Interviewer: The target is an XRE family DNA-binding transcriptional regulator from unclassified Prevotella, possibly just one domain of it.

Target sequence: MTDRDETRRRIGLRIAEIRAARKISQTQLAGLTGIKQGNISRIELGRYSVGLDTLETIARALGCTVDFVEAGE

Starting nanobody: QVQLQESGGGLVQAGGSLRLSCAASGRTSGIFWIGWFRQAPGKEREFVATVWVDTSKLVYADFVKGRFTLSRDNAKNMVYLQMNSLKPEDTAVYYCGALVGGSSNSPGGYRLYWGQGTQVTVSS

Folding the sequences together gives this model.
Amino acid sequence: MTDRDETRRRIGLRIAEIRAARKISQTQLAGLTGIKQGNISRIELGRYSVGLDTLETIARALGCTVDFVEAGE
Amino acid sequence: QVQLQESGGGLVQAGGSLRLSCAASGRTSGIFWIGWFRQAPGKEREFVATVWVDTSKLVYADFVKGRFTLSRDNAKNMVYLQMNSLKPEDTAVYYCGALVGGSSNSPGGYRLYWGQGTQVTVSS
């Protein structure tokens, strides 16, 4: 498993966790973002890499922003 | 807390129009997006239309196809759904929904709020 694969899975899991915490279904997130529901599922499972604009769209639908977190704090 | 109150539902003939209203009250400054979903009997609640508050971007489900128009009156905390060219398959309970973020006292407490729904019935 590459570092890129691990990051994709971690971010996908994070999306799923936040979505579930806010009680938003995958179908509802698909509507809110304009992304097909099947692709929402693949993104959350880490099976599909997304660009920054797509990630920002998902983040906004969940009430989040995209940013960098400093390492080693 | 946010309260959402829908109105404007009713019975209408196919091809007709209705205008739904959603009044938001409470901590409305925290709303990230607000809009409409619908649920037919035995089906999942599905997305219809929303507005993203920060950008005023409007998003519509594909099945709308220009028949519905979402608008917002920020001064009154009102969101409207103008529904034209109604079809029997538009029959559902329509819910106002909003994603609301946390406050300075409770940051990160994001939650999806729903109204009680308003029935729209389109007869053939």
């Amino acid at each position: 498993m590459t570092d890129r694969d691990e990051t994709r899975r971690r971010i996908g899991l994070r999306i799923a966790e936040i979505r579930a915490a806010r009680k938003i279904s995958q179908t509802q997130l698909a509507g809110l973002t304009g992304i097909k529901q099947g692709n929402i599922s693949r993104i959350e499972l880490g099976r599909y890499s997304v660009g920054l604009d797509t990630l920002e769209t998902i983040a906004r639908a969940l009430g989040c922003t995209v940013d960098f977190v400093e390492a080693g704090e | 807390q946010v309260q959402l109150q829908e109105s404007g539902g009713g019975l209408v003939q196919a091809g007709g129009s209705l205008r739904l209203s959603c009044a938001a009250s409470g901590r409305t400054s925290g709303i990230f997006w607000i809009g409409w979903f619908r649920q037919a009997p035995g089906k999942e609640r599905e997305f219809v239309a929303t507005v993203w508050v920060d950008t005023s971007k409007l998003v519509y489900a594909d099945f709308v196809k220009g028949r519905f128009t979402l608008s917002r009156d920020n001064a009154k905390n009102m969101v409207y759904l103008q529904m034209n060219s109604l079809k029997p398959e538009d029959t559902a309970v329509y819910y106002c929904g909003a994603l609301v973020g946390g406050s300075s006292n409770s940051p990160g407490g994001y939650r999806l709020y729903w109204g009680q729904g308003t029935q729209v019935t389109v007869s053939s």

Designer: Every structure and outcome here is a model's prediction, plausible but unconfirmed by experiment.

Interviewer: Numbering each chain sequentially, the first round changes the nanobody's CDR2 with W52Y. What does that do?

Designer: Trp52 packs against target Arg60. With tyrosine, predicted binding is improved, so this becomes the reference. Tyr52 touches both Arg60 and target Ala61, suggesting that the smaller ring fits better.

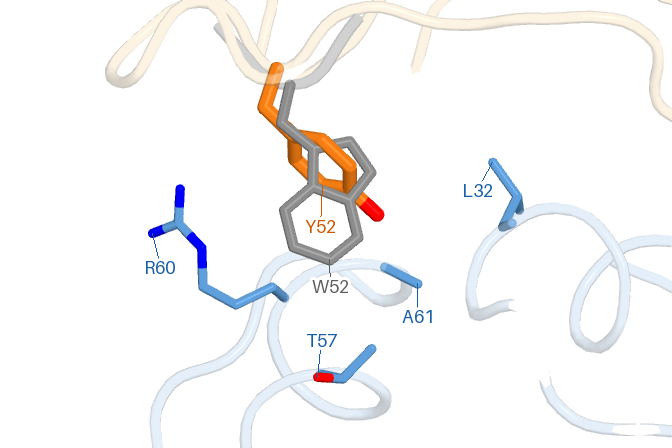
W52Y beside target Leu32, Thr57, Arg60 and Ala61, with the old side chain gray, the new one orange and target residues blue. Each close-up shows one of several predicted models, with close polar atoms joined by dashes; only those that persist from model to model count as bonds in the text.

Interviewer: And L58T, also in CDR2?

Designer: Leu58 has no stable contact with the target. Predicted binding is essentially unchanged, and the reference stays. Threonine makes no lasting contact either.

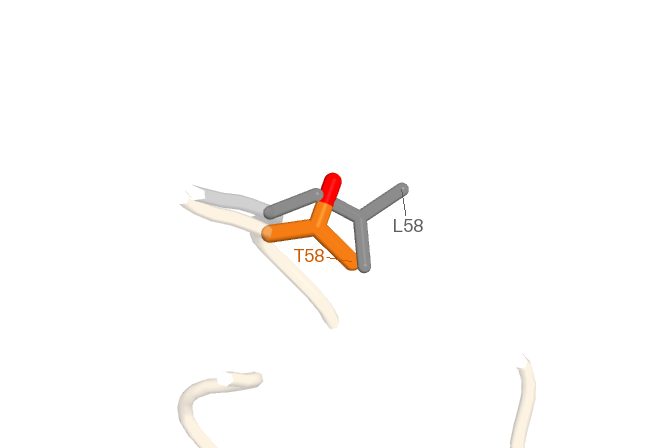
L58T, with no target residue near enough to draw.

Interviewer: What about Y52E?

Designer: Tyr52 rests on target Arg60 and Ala61. Glutamate ranks far worse and is dropped. It forms a salt bridge with Arg60, but the ring's packing goes, as does a hydrogen bond from binder Glu44 to target Ser25. Charge apparently cannot replace an aromatic surface here.

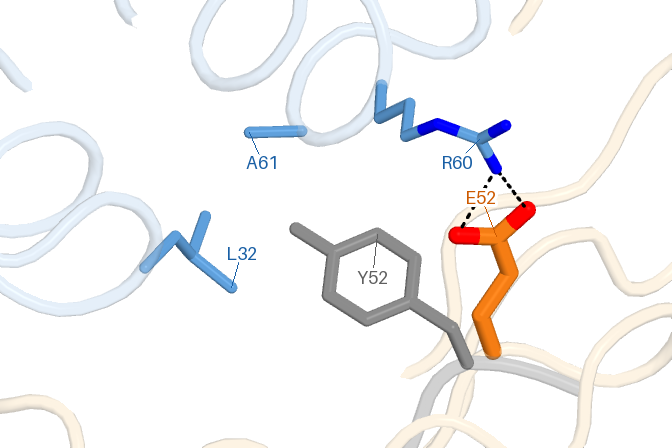
Y52E with target Leu32, Arg60 and Ala61.

Interviewer: How does D54Y fare?

Designer: Asp54, in CDR2, forms a salt bridge with target Arg60. The predicted effect is negative, so aspartate stays. Tyrosine finds no steady partner, and binder Arg45 loses its backbone hydrogen bond to target Gln28. Giving up the charge pair probably explains the cost.

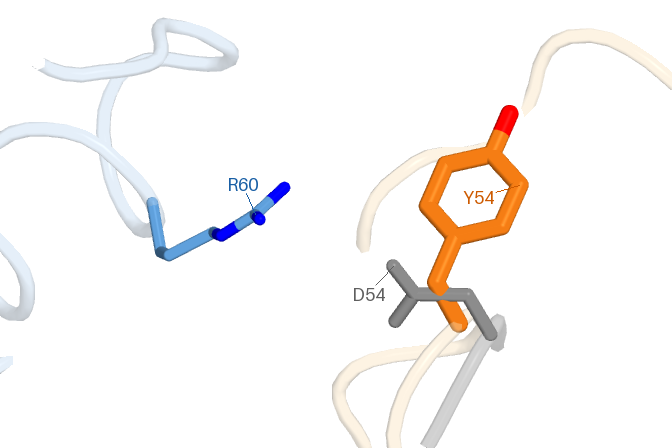
D54Y with target Arg60.

Interviewer: What happens with L112W in CDR3?

Designer: Leu112 only grazes target Arg22, Lys23 and Ile24. Predicted binding is sharply reduced, and we keep leucine. No reliable binding arrangement emerges; perhaps the large ring crowds the interface or disturbs the loop.

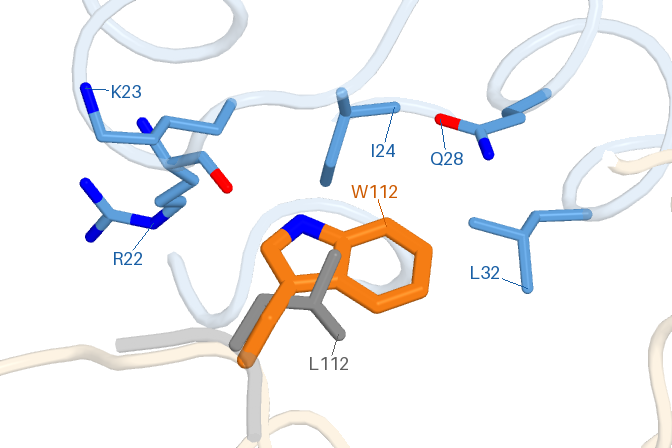
L112W with target Arg22, Lys23, Ile24, Gln28 and Leu32.

Interviewer: And F32Y in CDR1?

Designer: Phe32 lies against target Arg60 and Gly63. The variant ranks about level, leaving the reference as it is. Tyrosine retains only the Gly63 contact, and its hydroxyl seems to add nothing useful.

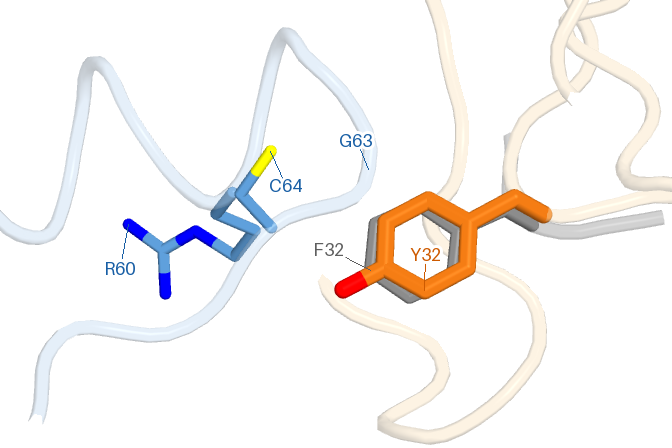
F32Y with target Arg60, Gly63 and Cys64.

Interviewer: What does pairing V59S with L99I do?

Designer: Val59 in CDR2 brushes target Gly31 and Leu32, while Leu99 in CDR3 packs against target Arg22 and Leu62. The pair is predicted to weaken binding greatly, and neither is kept. The model cannot place this variant confidently. Serine removes hydrophobic surface and isoleucine branches nearer the backbone; either could be responsible.

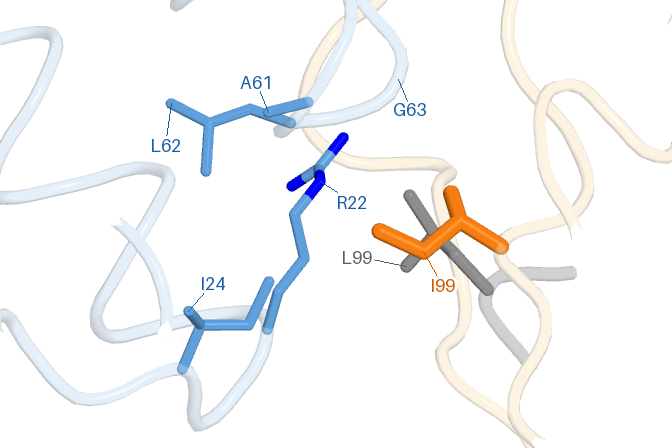
L99I with target Arg22, Ile24, Ala61, Leu62 and Gly63.

Interviewer: And L99Q alone?

Designer: It replaces that same leucine against target Arg22 and Leu62. The predicted effect is strongly negative, so Leu99 remains. There is no dependable docked structure, but a polar amide plausibly suits Leu62's hydrophobic surface poorly.

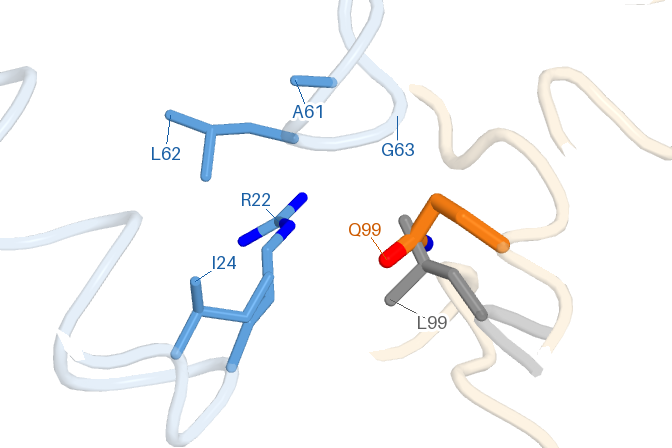
L99Q with target Arg22, Ile24, Ala61, Leu62 and Gly63.

Interviewer: What about L112P?

Designer: Leu112 sits lightly against target Arg22, Lys23 and Ile24. Proline ranks much worse and is discarded. The complex is too uncertain to interpret, though proline's constrained backbone may distort CDR3.

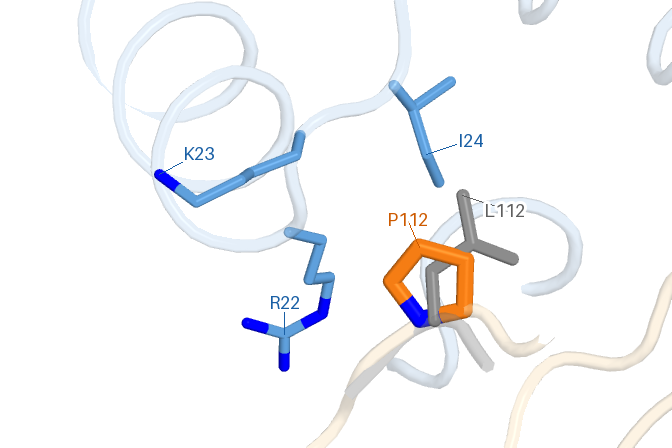
L112P with target Arg22, Lys23 and Ile24.

Interviewer: And W33P in CDR1?

Designer: Trp33 packs on target Leu32 and hydrogen bonds to the backbone of target Ala61. Predicted binding is greatly reduced, so tryptophan stays. No convincing pose appears. Proline lacks both the broad ring and its hydrogen bond donor, and may also bend the backbone.

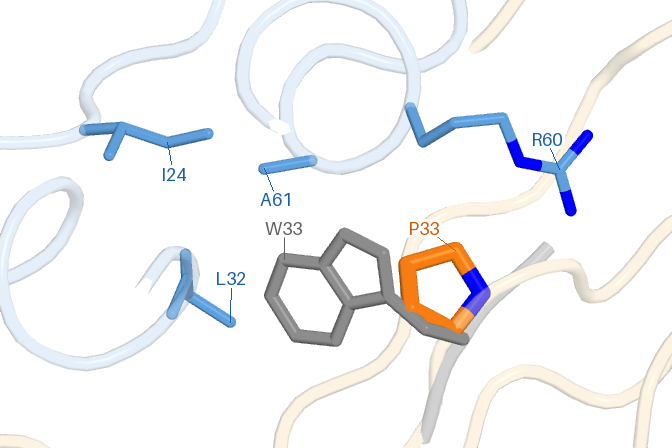
W33P laid onto the earlier design's pose, with target Ile24, Leu32, Arg60 and Ala61.

Interviewer: Back in CDR2, what does T55D do?

Designer: Thr55 makes only glancing contact with target Arg60. The change is predicted to strengthen binding and enters the reference. Asp55 forms a salt bridge with Arg60, although binder Tyr52 slips off target Ala61. Unlike Y52E, this adds charge without sacrificing a ring, which may be why it helps.

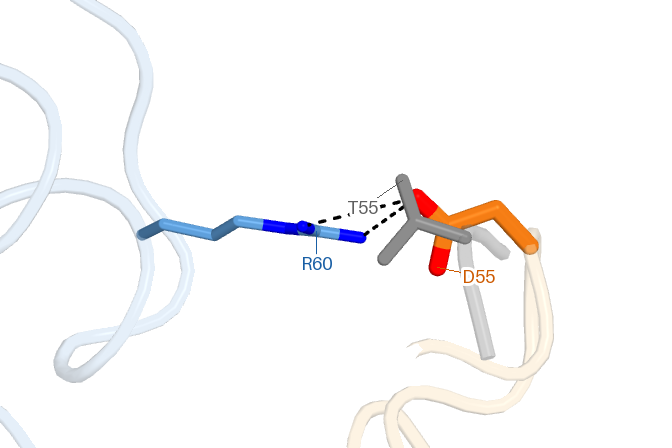
T55D with target Arg60.

Interviewer: How about L112Y?

Designer: Leu112 now skims target Gln28 as well as Arg22, Lys23 and Ile24. Tyrosine ranks far worse and is not kept. As with tryptophan, the placement is unreliable, and a poor fit for the ring is one possibility.

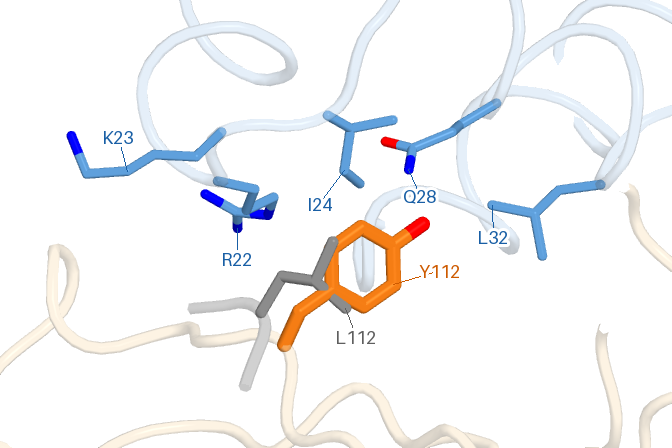
L112Y with target Arg22, Lys23, Ile24, Gln28 and Leu32.

Interviewer: And Y110R together with L112F?

Designer: Tyr110 in CDR3 packs against target Arg22 and Gly63, while Leu112 has those same light contacts. Predicted binding is reduced, so the reference stands. Arg110 keeps the packing and hydrogen bonds to Gly63's backbone, but brings positive charge near Arg22. Phe112 meets target Ile24. Binder Trp33 and Tyr52 gain contacts, while Phe32 loses target Arg60. Repulsion or ring bulk could outweigh the gains, but this round cannot separate them.

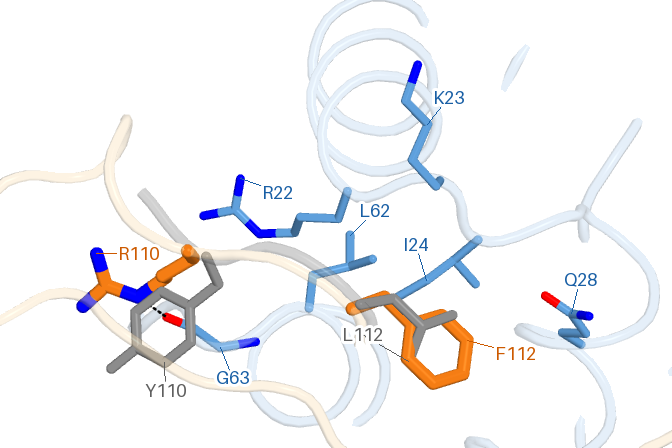
Y110R and L112F with target Arg22, Lys23, Ile24, Gln28, Leu62 and Gly63.

Interviewer: What comes of F32W with Y110H?

Designer: Phe32 touches target Arg60 and Gly63, and Tyr110 touches target Arg22 and Gly63. The predicted effect is positive, and both are carried forward. Trp32 packs on Gly63 and hydrogen bonds to Arg60's backbone, while His110 preserves tyrosine's contacts. Binder Trp33 and Tyr52 pick up target Ala61, and Tyr52 bonds to target Leu32's backbone. Tryptophan's ring NH may help, though neither change is tested alone.

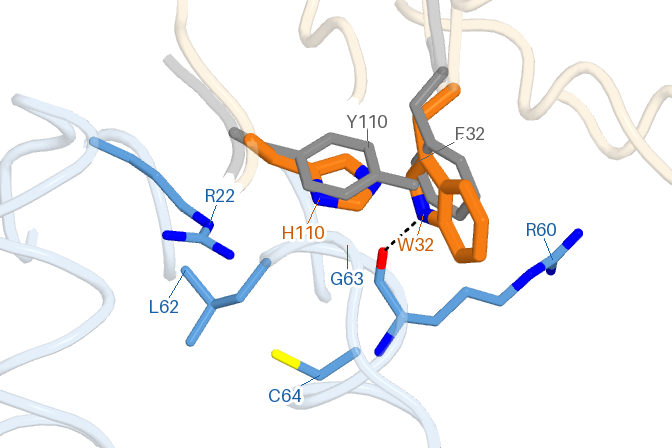
Y110H and F32W with target Arg22, Arg60, Leu62, Gly63 and Cys64.

Interviewer: And P107Q with R111D, both in CDR3?

Designer: Neither Pro107 nor Arg111 steadily touches the target. The pair ranks better and joins the reference. The new residues make no lasting contact either. Binder Trp32 gains packing on target Arg60, while Trp33 loses its Ala61 packing and Tyr52 its bond to target Leu32. These contacts do not explain the gain; altered loop shape or less positive charge might.

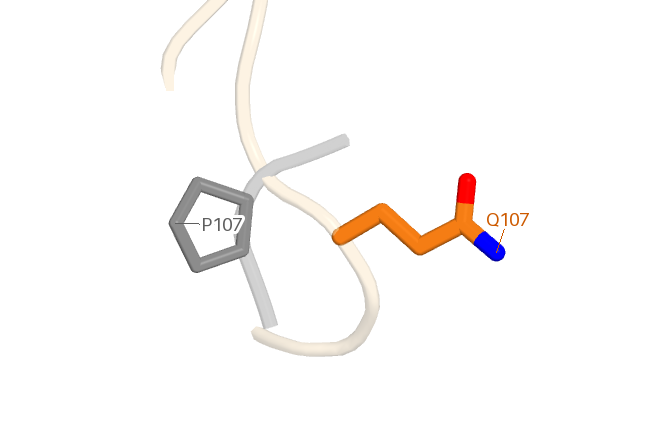
P107Q, with no target residue near enough to draw.

Interviewer: What does L112E do?

Designer: Leu112 lies at the edge of target Arg22, Lys23 and Ile24. Glutamate is predicted to weaken binding severely and is rejected. It packs against Lys23 without a salt bridge. Binder His110 bonds to Arg22, and Trp33 and Tyr52 regain their lost contacts, but Trp32 stops packing on target Arg60. Contacts hardly account for such a drop. Given all the substitutions here, leucine's size and hydrophobicity may support the loop itself.

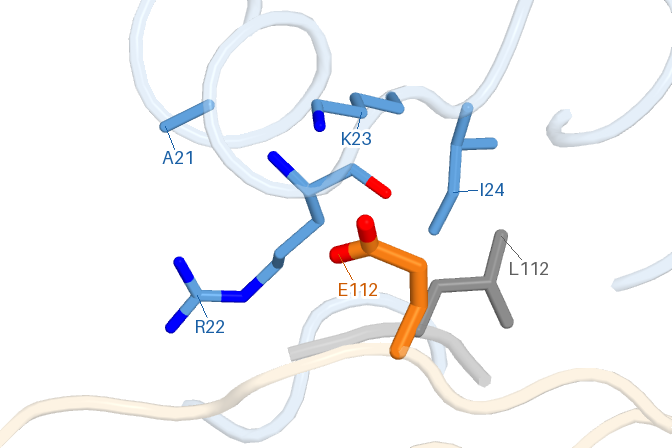
L112E with target Ala21, Arg22, Lys23 and Ile24.

Interviewer: And W32L combined with L99Y?

Designer: Trp32 packs on target Arg60 and Gly63 and bonds to Arg60's backbone; Leu99 rests against target Arg22 and Leu62. The combination ranks far worse, and neither change stays. Tyr99 keeps its packing and adds hydrogen bonds to Arg22 and Leu62's backbone, and binder Tyr52 bonds to target Leu32's backbone. But the leucine at binder position 32 scarcely reaches Gly63. Losing the tryptophan, crowding at 99, or both could be the cause.

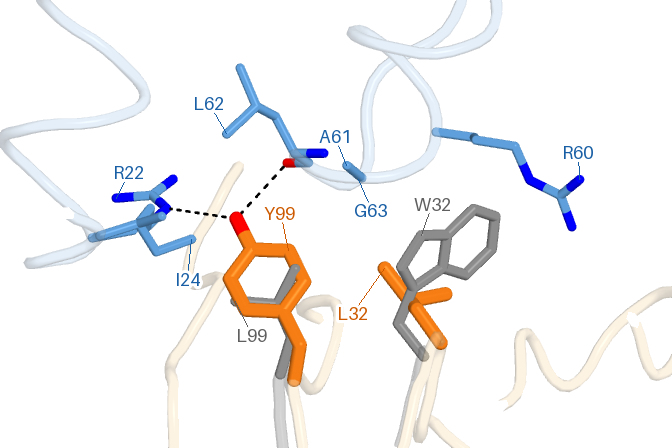
L99Y and W32L with target Arg22, Ile24, Arg60, Ala61, Leu62 and Gly63.

Interviewer: What about L99F by itself?

Designer: Again the starting point is leucine against target Arg22 and Leu62. Predicted binding is reduced, so the reference holds. Phenylalanine keeps both contacts and reaches target Ile24, but binder Trp32 loses its packing on target Arg60. The site seems to need leucine's shape as well as its hydrophobicity.

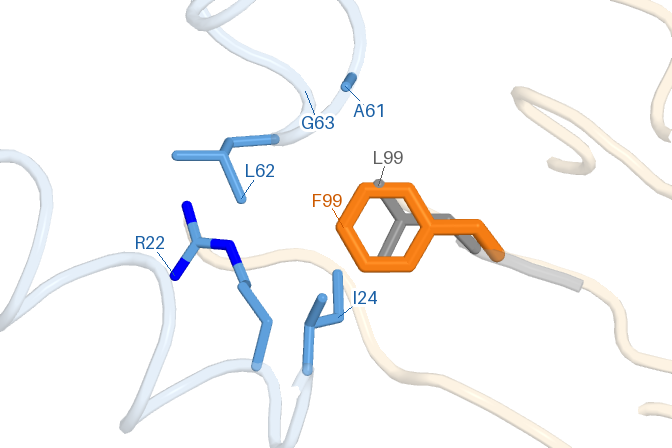
L99F with target Arg22, Ile24, Ala61, Leu62 and Gly63.

Interviewer: Which design comes out best overall?

Designer: The one carrying F32W, W52Y, T55D, P107Q, Y110H and R111D. It ranks far better than the start, with a confidently predicted interface.

Final sequence: QVQLQESGGGLVQAGGSLRLSCAASGRTSGIWWIGWFRQAPGKEREFVATVYVDDSKLVYADFVKGRFTLSRDNAKNMVYLQMNSLKPEDTAVYYCGALVGGSSNSQGGHDLYWGQGTQVTVSS

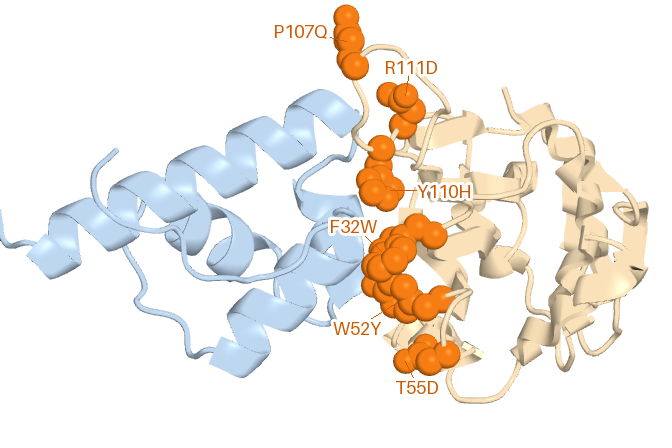
The final complex, with the target pale blue, the binder pale orange and side chains that differ from the start as orange spheres.

Interviewer: So what does this target want from a binder?

Designer: The predictions favor surrounding target Arg60 with rings and acids: Tyr52 and Trp32 for packing, Asp54 and Asp55 for salt bridges, even with binder Lys57 nearby. Trp33 covers target Leu32 and bonds to Ala61's backbone. Leu99 fits against target Arg22 and Leu62, while His110 meets Arg22 and bonds to Gly63's backbone.

The framework takes part too, though no round varies it. Binder Phe37 and Arg45 engage target Gln28, Phe47 covers target Gly31 and Leu32, and Glu44 bonds to target Thr27.

The predictions argue against trading the ring at 52 for an acid, removing the acid at 54, putting proline at 33, and possibly placing positive charge beside target Arg22. They favor keeping leucine at both 99 and 112, where every variant tried ranks worse, however slight Leu112's contact looks.